# Reading a nanobody interface on a haloarchaeal growth inhibitor

An exposed phenylalanine is the landmark of this site: an aromatic ring on the target's surface that offers a binder a greasy foothold among charged and polar neighbours. The target is a growth inhibitor from an unclassified member of the Halobacteriales, and the sequence shown may be only one domain of it. The binder is a nanobody. Everything said here about structure and binding is inferred by computation, not observed in an experiment.

Target sequence: MVARHCCGTRGDRGLRRVARGRRREGVALAPYERGDVVWHPAPFRDGGRPYVILSDDDHPFYGEEYVAIGVTTTERKRAVALTPETWDEGGSPKPSWASPWYILTVKHATISDRLGLITPETTNEIATKVAKLIGVDTSSE

Starting nanobody: QVQLQESGGGLVQAGGSLRLSCAVSGIAISKANLYWYRQAPGKQRELVAIIPIGGSTYYADSAKGRFTISRDNTKNTVYLQMDNLKPEDTAVYYCNAQKGFNEYWGQGTQVTVSS

Folding the sequences together gives this model.
């Protein structure tokens, strides 16, 4: 990702920024980004919940699939609390925790919408806890 | 502080239209998830429409096809366009904004649809 901004005049042009909220047949046209919180499959239907997007454009299926972390309303040890200060945009209807063990791939077409954006610091905290759970040493933490 | 003020309600004949507005101060609506609810006499408050920060729109089955939620970020205002109104749409309509875990409510505007 390092050199992208110096040579990235293609798919990163303002069309994505201008069209970020743009949708076609209920599906967002722009990819979701790391730190986005999305609702899957529907905001006001049973069975949906928020997910934190952890992946970015290094994902081989970026724009089609995302690595995401489930958000729950149950406080658990080692979960990351999503406090009001952790939200740069939007929010969730209830106090919430990102659960690092609740890791999955979410397909772009199944995401109902973006509900918010959490801070990079909180996103990195979640990612660090995921790494620890899958056996990566994060002693720099 | 955060304030939401609904307007645009009133009396309308069945089949008619109304546009509700919700002027918001104290937060930018571009950073909030936005809702319309309604409450008929003797009934529980029910969700009518949602527009999250991502910009998609979702509607309760009773409103789908007749109501349209929208927002104007430059005026910091949320709208509910209500078309083909029916007597069962008679209720107090509330706008609601959510940021973080906080919910902010307006005082409501009365909509009365005569048969």
């Amino acid at each position: 990702m390092v050199a992208r901004h110096c040579c990235g005049t293609r798919g990163d042009r303002g069309l994505r920024r201008v069209a970020r909220g743009r949708r076609r047949e209920g599906v967002a046209l722009a990819p979701y980004e790391r730190g986005d919180v999305v609702w899957h499959p529907a905001p006001f239907r049973d069975g949906g919940r928020p997910y934190v997007i952890l992946s970015d454009d290094d994902h081989p299926f970026y724009g089609e699939e995302y690595v995401a972390i489930g958000v729950t309303t149950t406080e658990r040890k080692r979960a990351v609390a999503l406090t009001p200060e952790t939200w740069d945009e939007g929010g969730s209807p209830k106090p919430s925790w990102a659960s690092p063990w609740y890791i999955l791939t979410v397909k772009h077409a199944t995401i109902s919408d973006r509900l918010g954006l959490i801070t990079p610091e909180t996103t990195n905290e979640i990612a660090t806890k995921v790494a620890k759970l899958i056996g990566v040493d994060t002693s720099s933490e | 502080q955060v304030q939401l003020q609904e307007s645009g309600g009133g009396l309308v004949q069945a089949g008619g239209s109304l546009r509700l507005s919700c002027a918001v101060s104290g937060i930018a609506i571009s950073k909030a998830n936005l809702y319309w609810y309604r409450q008929a006499p003797g009934k529980q408050r029910e969700l009518v429409a949602i527009i999250p920060i991502g910009g998609s729109t979702y509607y309760a089955d009773s409103a789908k096809g007749r109501f349209t939620i929208s927002r104007d970020n430059t005026k910091n205002t949320v709208y509910l366009q209500m078309d083909n109104l029916k007597p069962e749409d008679t209720a107090v309509y509330y706008c609601n904004a959510q940021k973080g875990f906080n919910e902010y409510w307006g005082q409501g505007t009365q909509v009365t649809v005569s048969s």

Numbers run sequentially along each chain, so they differ from standard antibody numbering.

## The site and the starting nanobody

The landmark is target Phe44. In the starting model, the binder's Leu47, Ile50 and Tyr58 all pack on it. Next to it, CDR2 runs along target Asp113, Arg114 and Leu115. CDR1 meets the glycine-rich loop at Gly90 and Gly91, where binder Asn33 also reaches Leu115. CDR3 covers Ser92 and Pro93, and its Phe101 lies against a patch around Thr83, Pro84 and Pro95.

## CDR3 beside Ser92

Candidate 1 carries p.Gln98Asn, and its modelled interface improves. In the parent, Gln98 hydrogen-bonds through its side chain to the backbone of target Ser92 and packs on Ser92 and Pro93. Asn98 keeps the hydrogen bond and the Ser92 packing but gives up Pro93. Perhaps the shorter amide makes the same bond with less flexibility to lose. Asn98 is carried forward.

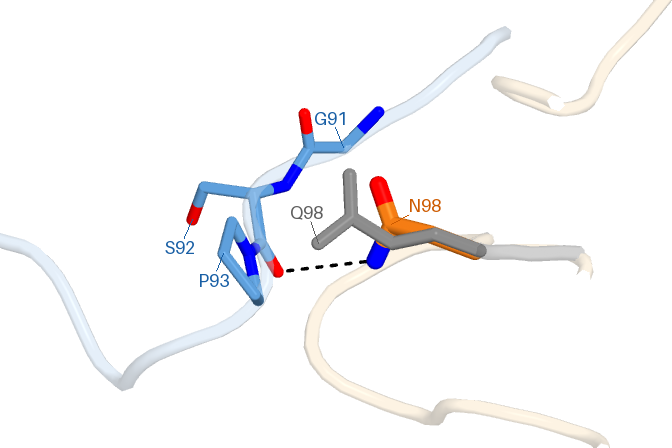
Close-up of p.Gln98Asn with target Gly91, Ser92 and Pro93; the old side chain is gray, the new one orange and the target's residues blue. Dashes in these pictures mark polar contacts in a single prediction; the text follows the consensus of the predictions, so the two can differ.

## The CDR2 turn and the start of CDR1

Candidate 2 carries p.Gly54Leu, and predicted affinity falls sharply. Gly54 sits in the CDR2 turn, where its backbone hydrogen-bonds with the backbone of target Arg114. With leucine there, the model gives no reliable placement. A likely reason is that the turn lies too close to the target for a bulky side chain. The parent keeps Gly54.

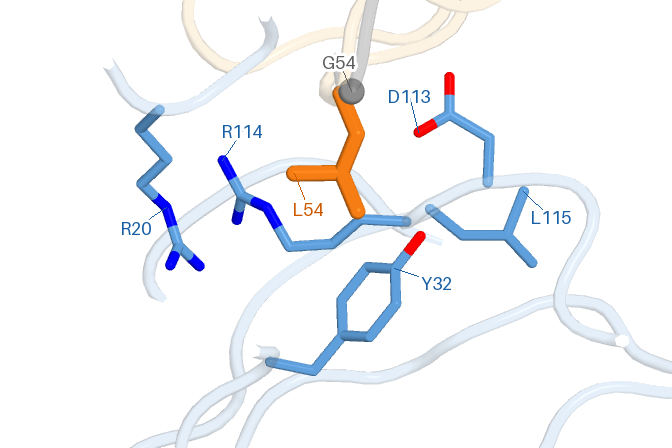
Close-up of p.Gly54Leu, laid onto the earlier design's pose, with target Arg20, Tyr32, Asp113, Arg114 and Leu115.

Candidate 3 carries p.Lys31Thr, and it is a poorer predicted binder than the parent. Lys31, in CDR1, pairs backbone to backbone with target Gly90. The position of Thr31 cannot be modelled with confidence. Threonine has the same backbone to offer, so the contacts don't account for the drop. Lys31 stays.

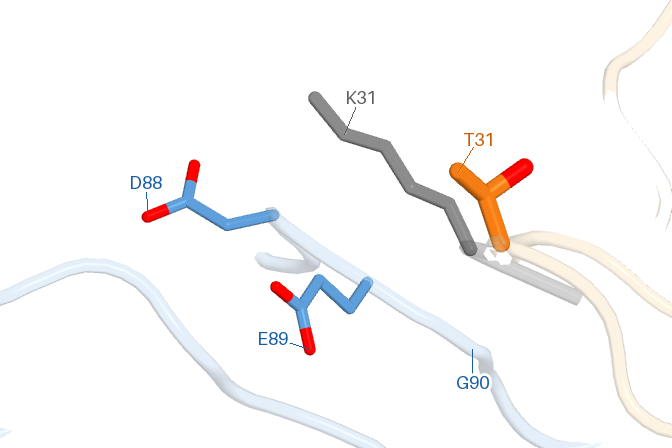
Close-up of p.Lys31Thr with target Asp88, Glu89 and Gly90.

## The CDR3 tip against Pro84

Candidate 4 carries p.Phe101Met, and it outperforms the parent in silico. Phe101 packs on target Thr83, Pro84, Lys94 and Pro95; Met101 holds on to all of these except Lys94. Methionine is still hydrophobic but more flexible, which may help it settle against the prolines. Met101 joins the parent.

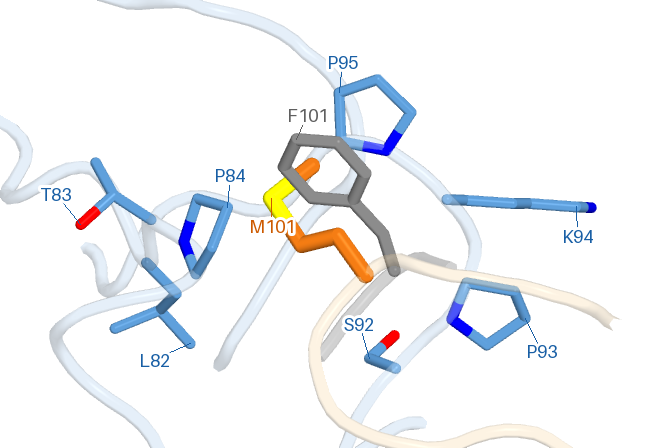
Close-up of p.Phe101Met with target Leu82, Thr83, Pro84, Ser92, Pro93, Lys94 and Pro95.

Candidate 5 pairs p.Lys31Ile with p.Gly100Gln, and predicted affinity is essentially unchanged. Ile31 keeps the backbone pairing with target Gly90 and adds packing on Glu89. Gln100 keeps Gly100's backbone bonds with Gly90 and Ser92, while its new side chain packs on Pro84 and Trp87 and hydrogen-bonds to the Pro84 backbone. These extra contacts bring no predicted gain, perhaps because ordering a long, flexible glutamine has its own cost. As the two mutations came together, their separate effects are unknown. Neither is kept.

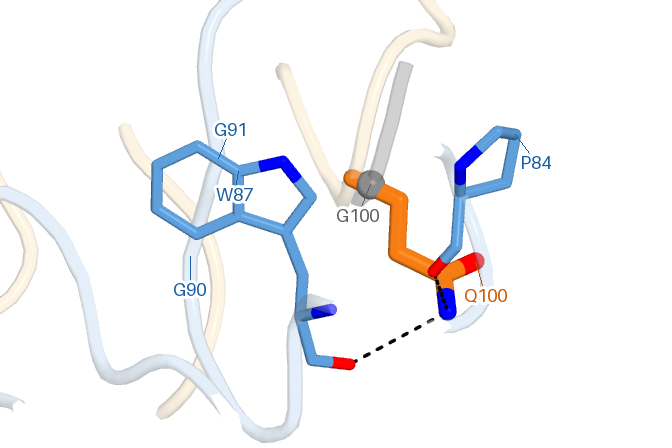
Close-up of p.Gly100Gln with target Pro84, Trp87, Gly90 and Gly91.

## CDR2 over Asp113 and the centre of CDR1

Candidate 6 carries p.Pro52Ser, and the modelled interface deteriorates badly. Pro52 packs on target Phe44, Asp113 and Leu115, bridging the aromatic landmark and the neighbouring strand. Ser52 has no dependable position in the model. Serine is smaller and more polar, so it probably fills this partly hydrophobic spot less well. Pro52 remains.

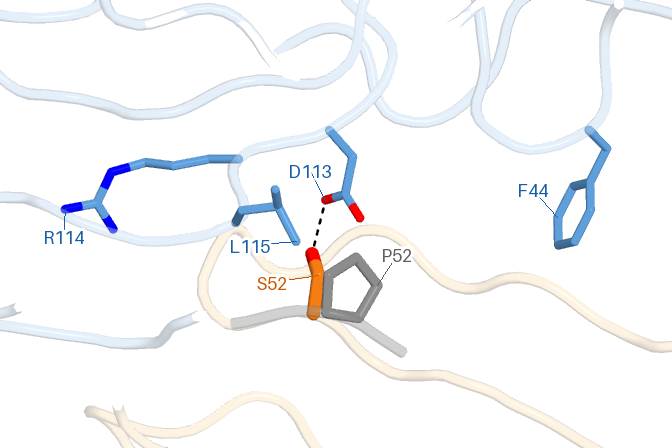
Close-up of p.Pro52Ser with target Phe44, Asp113, Arg114 and Leu115.

Candidate 7 combines p.Asn33Phe with p.Met101Gly, and it underperforms the parent by a wide margin in silico. The side chain of Asn33 hydrogen-bonds to the backbones of target Gly91 and Leu115, which phenylalanine cannot do. Glycine, for its part, removes the side chain that Met101 lays on Thr83, Pro84 and Pro95. Either loss could matter, and the pair cannot say which dominates; neither new residue is confidently placed. The parent is unchanged.

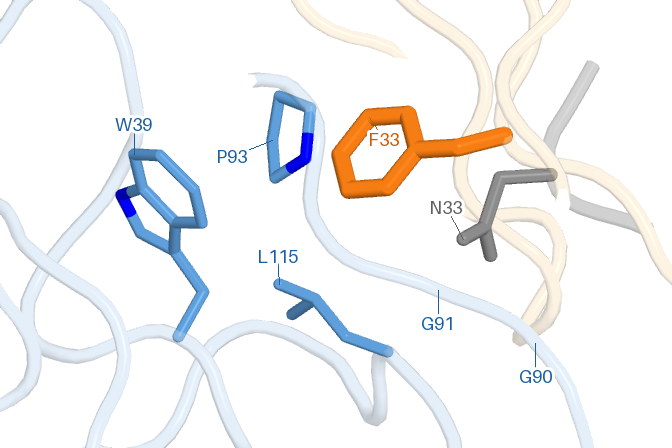
Close-up of p.Asn33Phe with target Trp39, Gly90, Gly91, Pro93 and Leu115.

Candidate 8 carries p.Gly54Arg, and it is a far poorer predicted binder. The backbone pairing between Gly54 and target Arg114 is again the contact at stake, and Arg54 has no settled pose. As with leucine, sheer size is the simplest explanation; arginine also brings a positive charge close to Arg114. Gly54 stays.

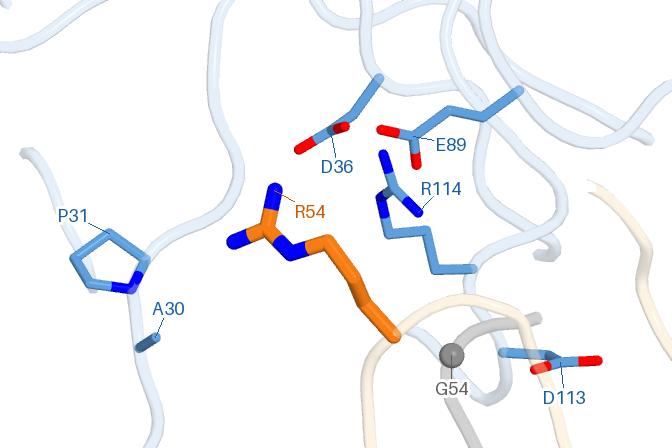
Close-up of p.Gly54Arg with target Ala30, Pro31, Asp36, Glu89, Asp113 and Arg114.

Candidate 9 carries p.Ser56Glu, and predicted affinity falls steeply. Ser56 packs on target Arg23 and Asp113 and hydrogen-bonds to Asp113 through both backbone and side chain. Glu56 gains a salt bridge with Arg23 and keeps the backbone bond, but loses the side-chain bond to Asp113. Nearby, Tyr58 gains a hydrogen bond to Ser112 while Pro52 no longer packs on Asp113. Repulsion between Glu56 and Asp113, both negative, may outweigh the salt bridge. Ser56 is retained.

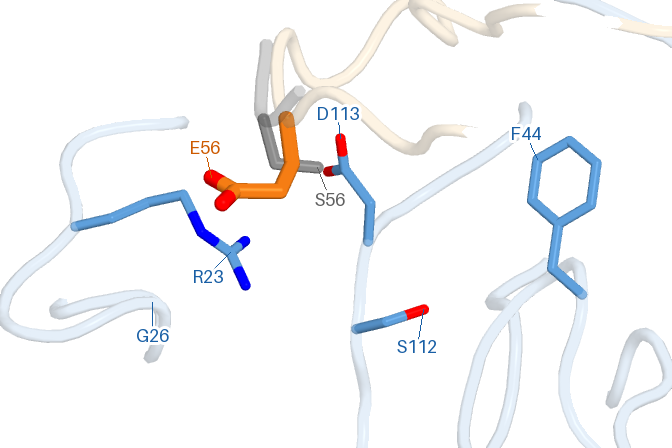
Close-up of p.Ser56Glu with target Arg23, Gly26, Phe44, Ser112 and Asp113.

## The Phe44 edge

Candidate 10 carries p.Tyr58Phe, and the modelled interface improves. In the parent, Tyr58 packs on target Phe44 alone; Phe58 also reaches Pro43, Ser112 and Asp113. Around it, Ile50 picks up Pro43, and Ser56 hydrogen-bonds to Arg23 and to the Ser112 backbone. Losing the polar hydroxyl plausibly suits a ring that lies against another aromatic. Phe58 is carried forward.

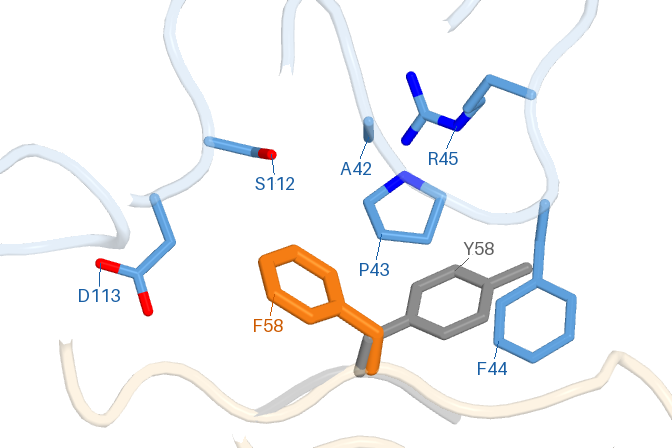
Close-up of p.Tyr58Phe with target Ala42, Pro43, Phe44, Arg45, Ser112 and Asp113.

## CDR1 and CDR2 around Leu115

Candidate 11 joins p.Asn33Ala to p.Gly54Tyr, and it is a much poorer predicted binder. Alanine cannot make Asn33's side-chain hydrogen bonds to the Gly91 and Leu115 backbones, and tyrosine puts a large ring where Gly54 pairs with Arg114. Both changes look unfavourable, but their shares cannot be separated, and neither residue is reliably posed. The parent stands.

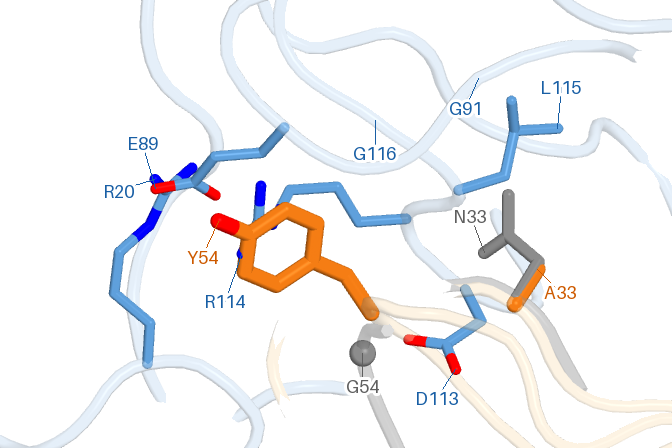
Close-up of p.Gly54Tyr and p.Asn33Ala, laid onto the earlier design's pose, with target Arg20, Glu89, Gly91, Asp113, Arg114, Leu115 and Gly116.

Candidate 12 pairs p.Ile53Val with p.Thr57Ala, and predicted affinity rises. Ile53 packs on target Glu89, Gly90, Arg114, Leu115 and Gly116; the smaller Val53 keeps only Gly90, Arg114 and Leu115. Residue 57 has no steady target contact before or after. Elsewhere, Ser56 loses its bond to the Ser112 backbone, and Asn98 loses its contacts with Ser92. The contacts thus thin out while the prediction improves, which they don't explain. Val53 and Ala57 enter the parent together.

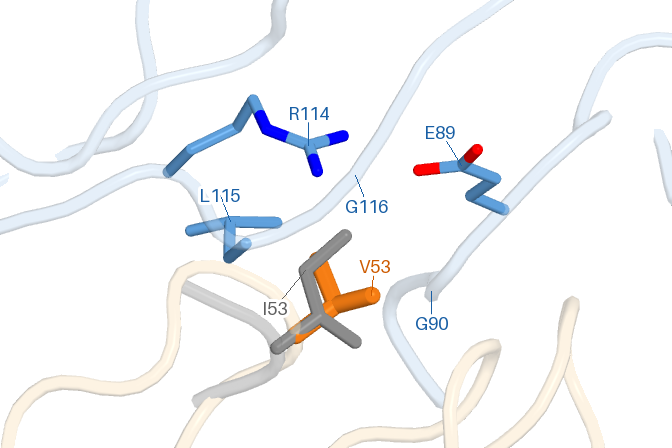
Close-up of p.Ile53Val with target Glu89, Gly90, Arg114, Leu115 and Gly116.

Candidate 13 carries p.Asn33Gln, and the modelled interface deteriorates severely. Gln33 reproduces Asn33's hydrogen bonds to the Gly91 and Leu115 backbones and its packing on Leu115. Asn98 even regains packing on Ser92, though Val53 loses Arg114. The listed contacts hardly explain so large a drop; the longer side chain may simply fit less comfortably. Asn33 stays.

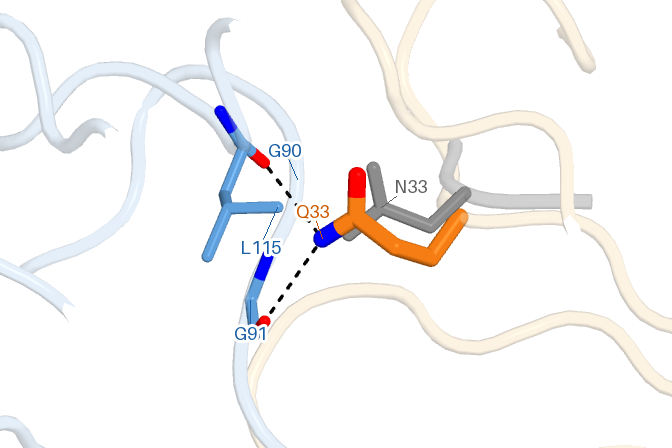
Close-up of p.Asn33Gln with target Gly90, Gly91 and Leu115.

## The Asp113 end of CDR2

Candidate 14 carries p.Gly55Leu, and it falls far behind the parent in silico. Gly55 hydrogen-bonds to target Asp113 through its backbone. Leu55 cannot be placed with any confidence, and its bulk probably interferes with that close approach. Gly55 is kept.

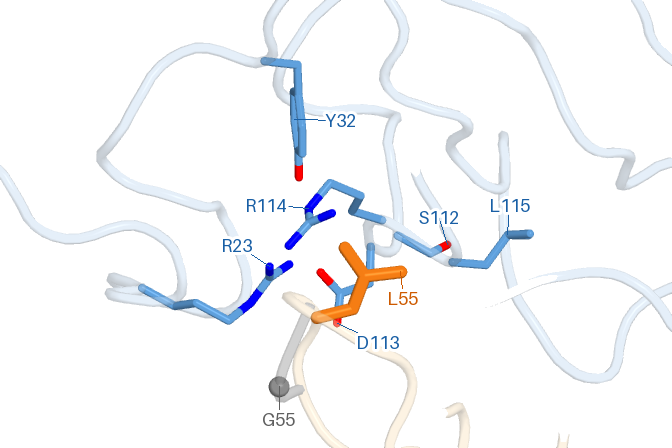
Close-up of p.Gly55Leu, laid onto the earlier design's pose, with target Arg23, Tyr32, Ser112, Asp113, Arg114 and Leu115.

Candidate 15 combines p.Pro52Ser with p.Gly55Met, and predicted affinity drops heavily. Pro52's packing on target Asp113 gives way to side-chain hydrogen bonds from Ser52 to Asp113 and the Arg114 backbone. Gly55's backbone bond to Asp113 disappears, and Met55 only grazes Gly21 and Asp113. Ser56 gains a bond to the Ser112 backbone, and Asn98 packs on Ser92. The new bonds evidently don't compensate in the prediction, though the pair hides which mutation costs more. Both are dropped.

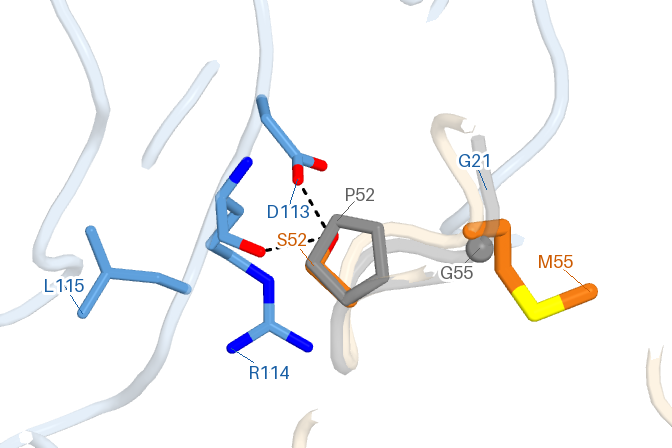
Close-up of p.Pro52Ser and p.Gly55Met with target Gly21, Asp113, Arg114 and Leu115.

Candidate 16 pairs p.Ala28Thr with p.Ser56Gly, and it is a better predicted binder. Residue 28 has no steady target contact either way. Ser56 gives up its side-chain hydrogen bonds to target Arg23 and Asp113 and its packing on both, yet Gly56 preserves the backbone bond to Asp113. Lys31 now packs on Glu89. That backbone bond may be the part that matters at position 56, but the gain belongs to the pair. Thr28 and Gly56 are carried forward.

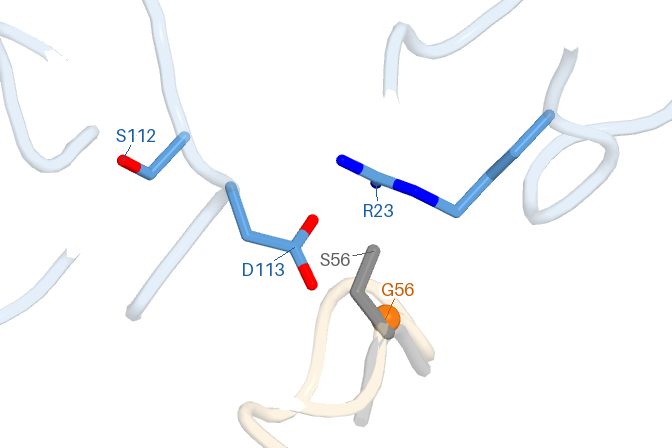
Close-up of p.Ser56Gly with target Arg23, Ser112 and Asp113.

## Ile50 on the aromatic landmark

Candidate 17 carries p.Ile50Leu, and it scarcely differs from the parent in predicted affinity. Both side chains pack on target Phe44, as expected for two hydrophobic residues of equal size. Binder Lys64 now lies near target Arg45, a like-charge pairing that may offset any small benefit. Ile50 stays.

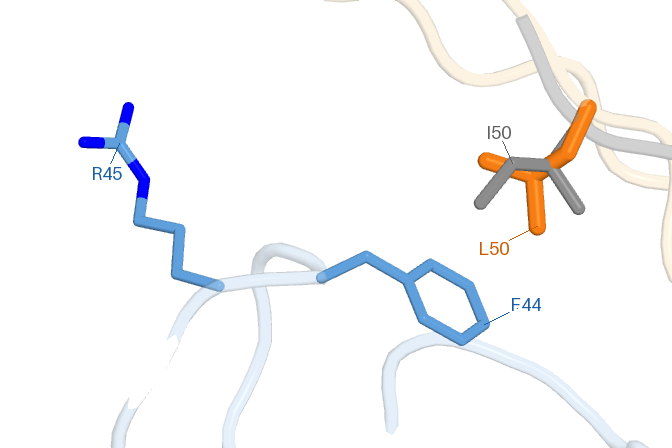
Close-up of p.Ile50Leu with target Phe44 and Arg45.

## The complex as a whole

The best predicted binder is therefore candidate 16, which combines Thr28, Val53, Gly56, Ala57, Phe58, Asn98 and Met101. It is far better than the starting nanobody in silico, and its interface is modelled with confidence.

Final nanobody: QVQLQESGGGLVQAGGSLRLSCAVSGITISKANLYWYRQAPGKQRELVAIIPVGGGAFYADSAKGRFTISRDNTKNTVYLQMDNLKPEDTAVYYCNANKGMNEYWGQGTQVTVSS

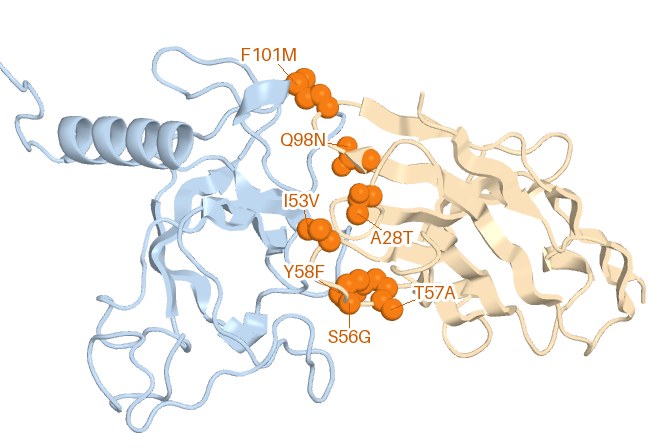
The whole final complex, with the target pale blue, the binder pale orange and the side chains that differ from the start shown as orange spheres.

## What this target wants from a binder

The predictions favor a CDR2 that comes in close and stays slim. Gly54 and Gly55 meet target Arg114 and Asp113 through their backbones, and every larger residue tried at either position coincides with a large predicted loss, though some came in pairs. Position 56 tolerates glycine, at least alongside Thr28, while a negative charge there, facing Asp113, is best avoided.

Around Phe44, the predictions favor hydrophobic side chains: proline at 52, isoleucine or leucine at 50, and phenylalanine rather than tyrosine at 58. Valine at 53 is favored too, but only as tested with Ala57.

In CDR1, Asn33 looks hard to replace. Its side chain bonds to the Gly91 and Leu115 backbones, and even glutamine, which keeps those bonds, is predicted to be much worse. Lys31 is preferred to threonine, for reasons that remain unclear.

In CDR3, a short amide at 98 suits the Ser92 loop, and a flexible hydrophobic residue at 101 suits the patch by Pro84. A larger side chain at 100 adds contacts but, tested together with Ile31, no predicted benefit. More contacts do not reliably mean a better prediction here; fit and compatible charge seem to count for more.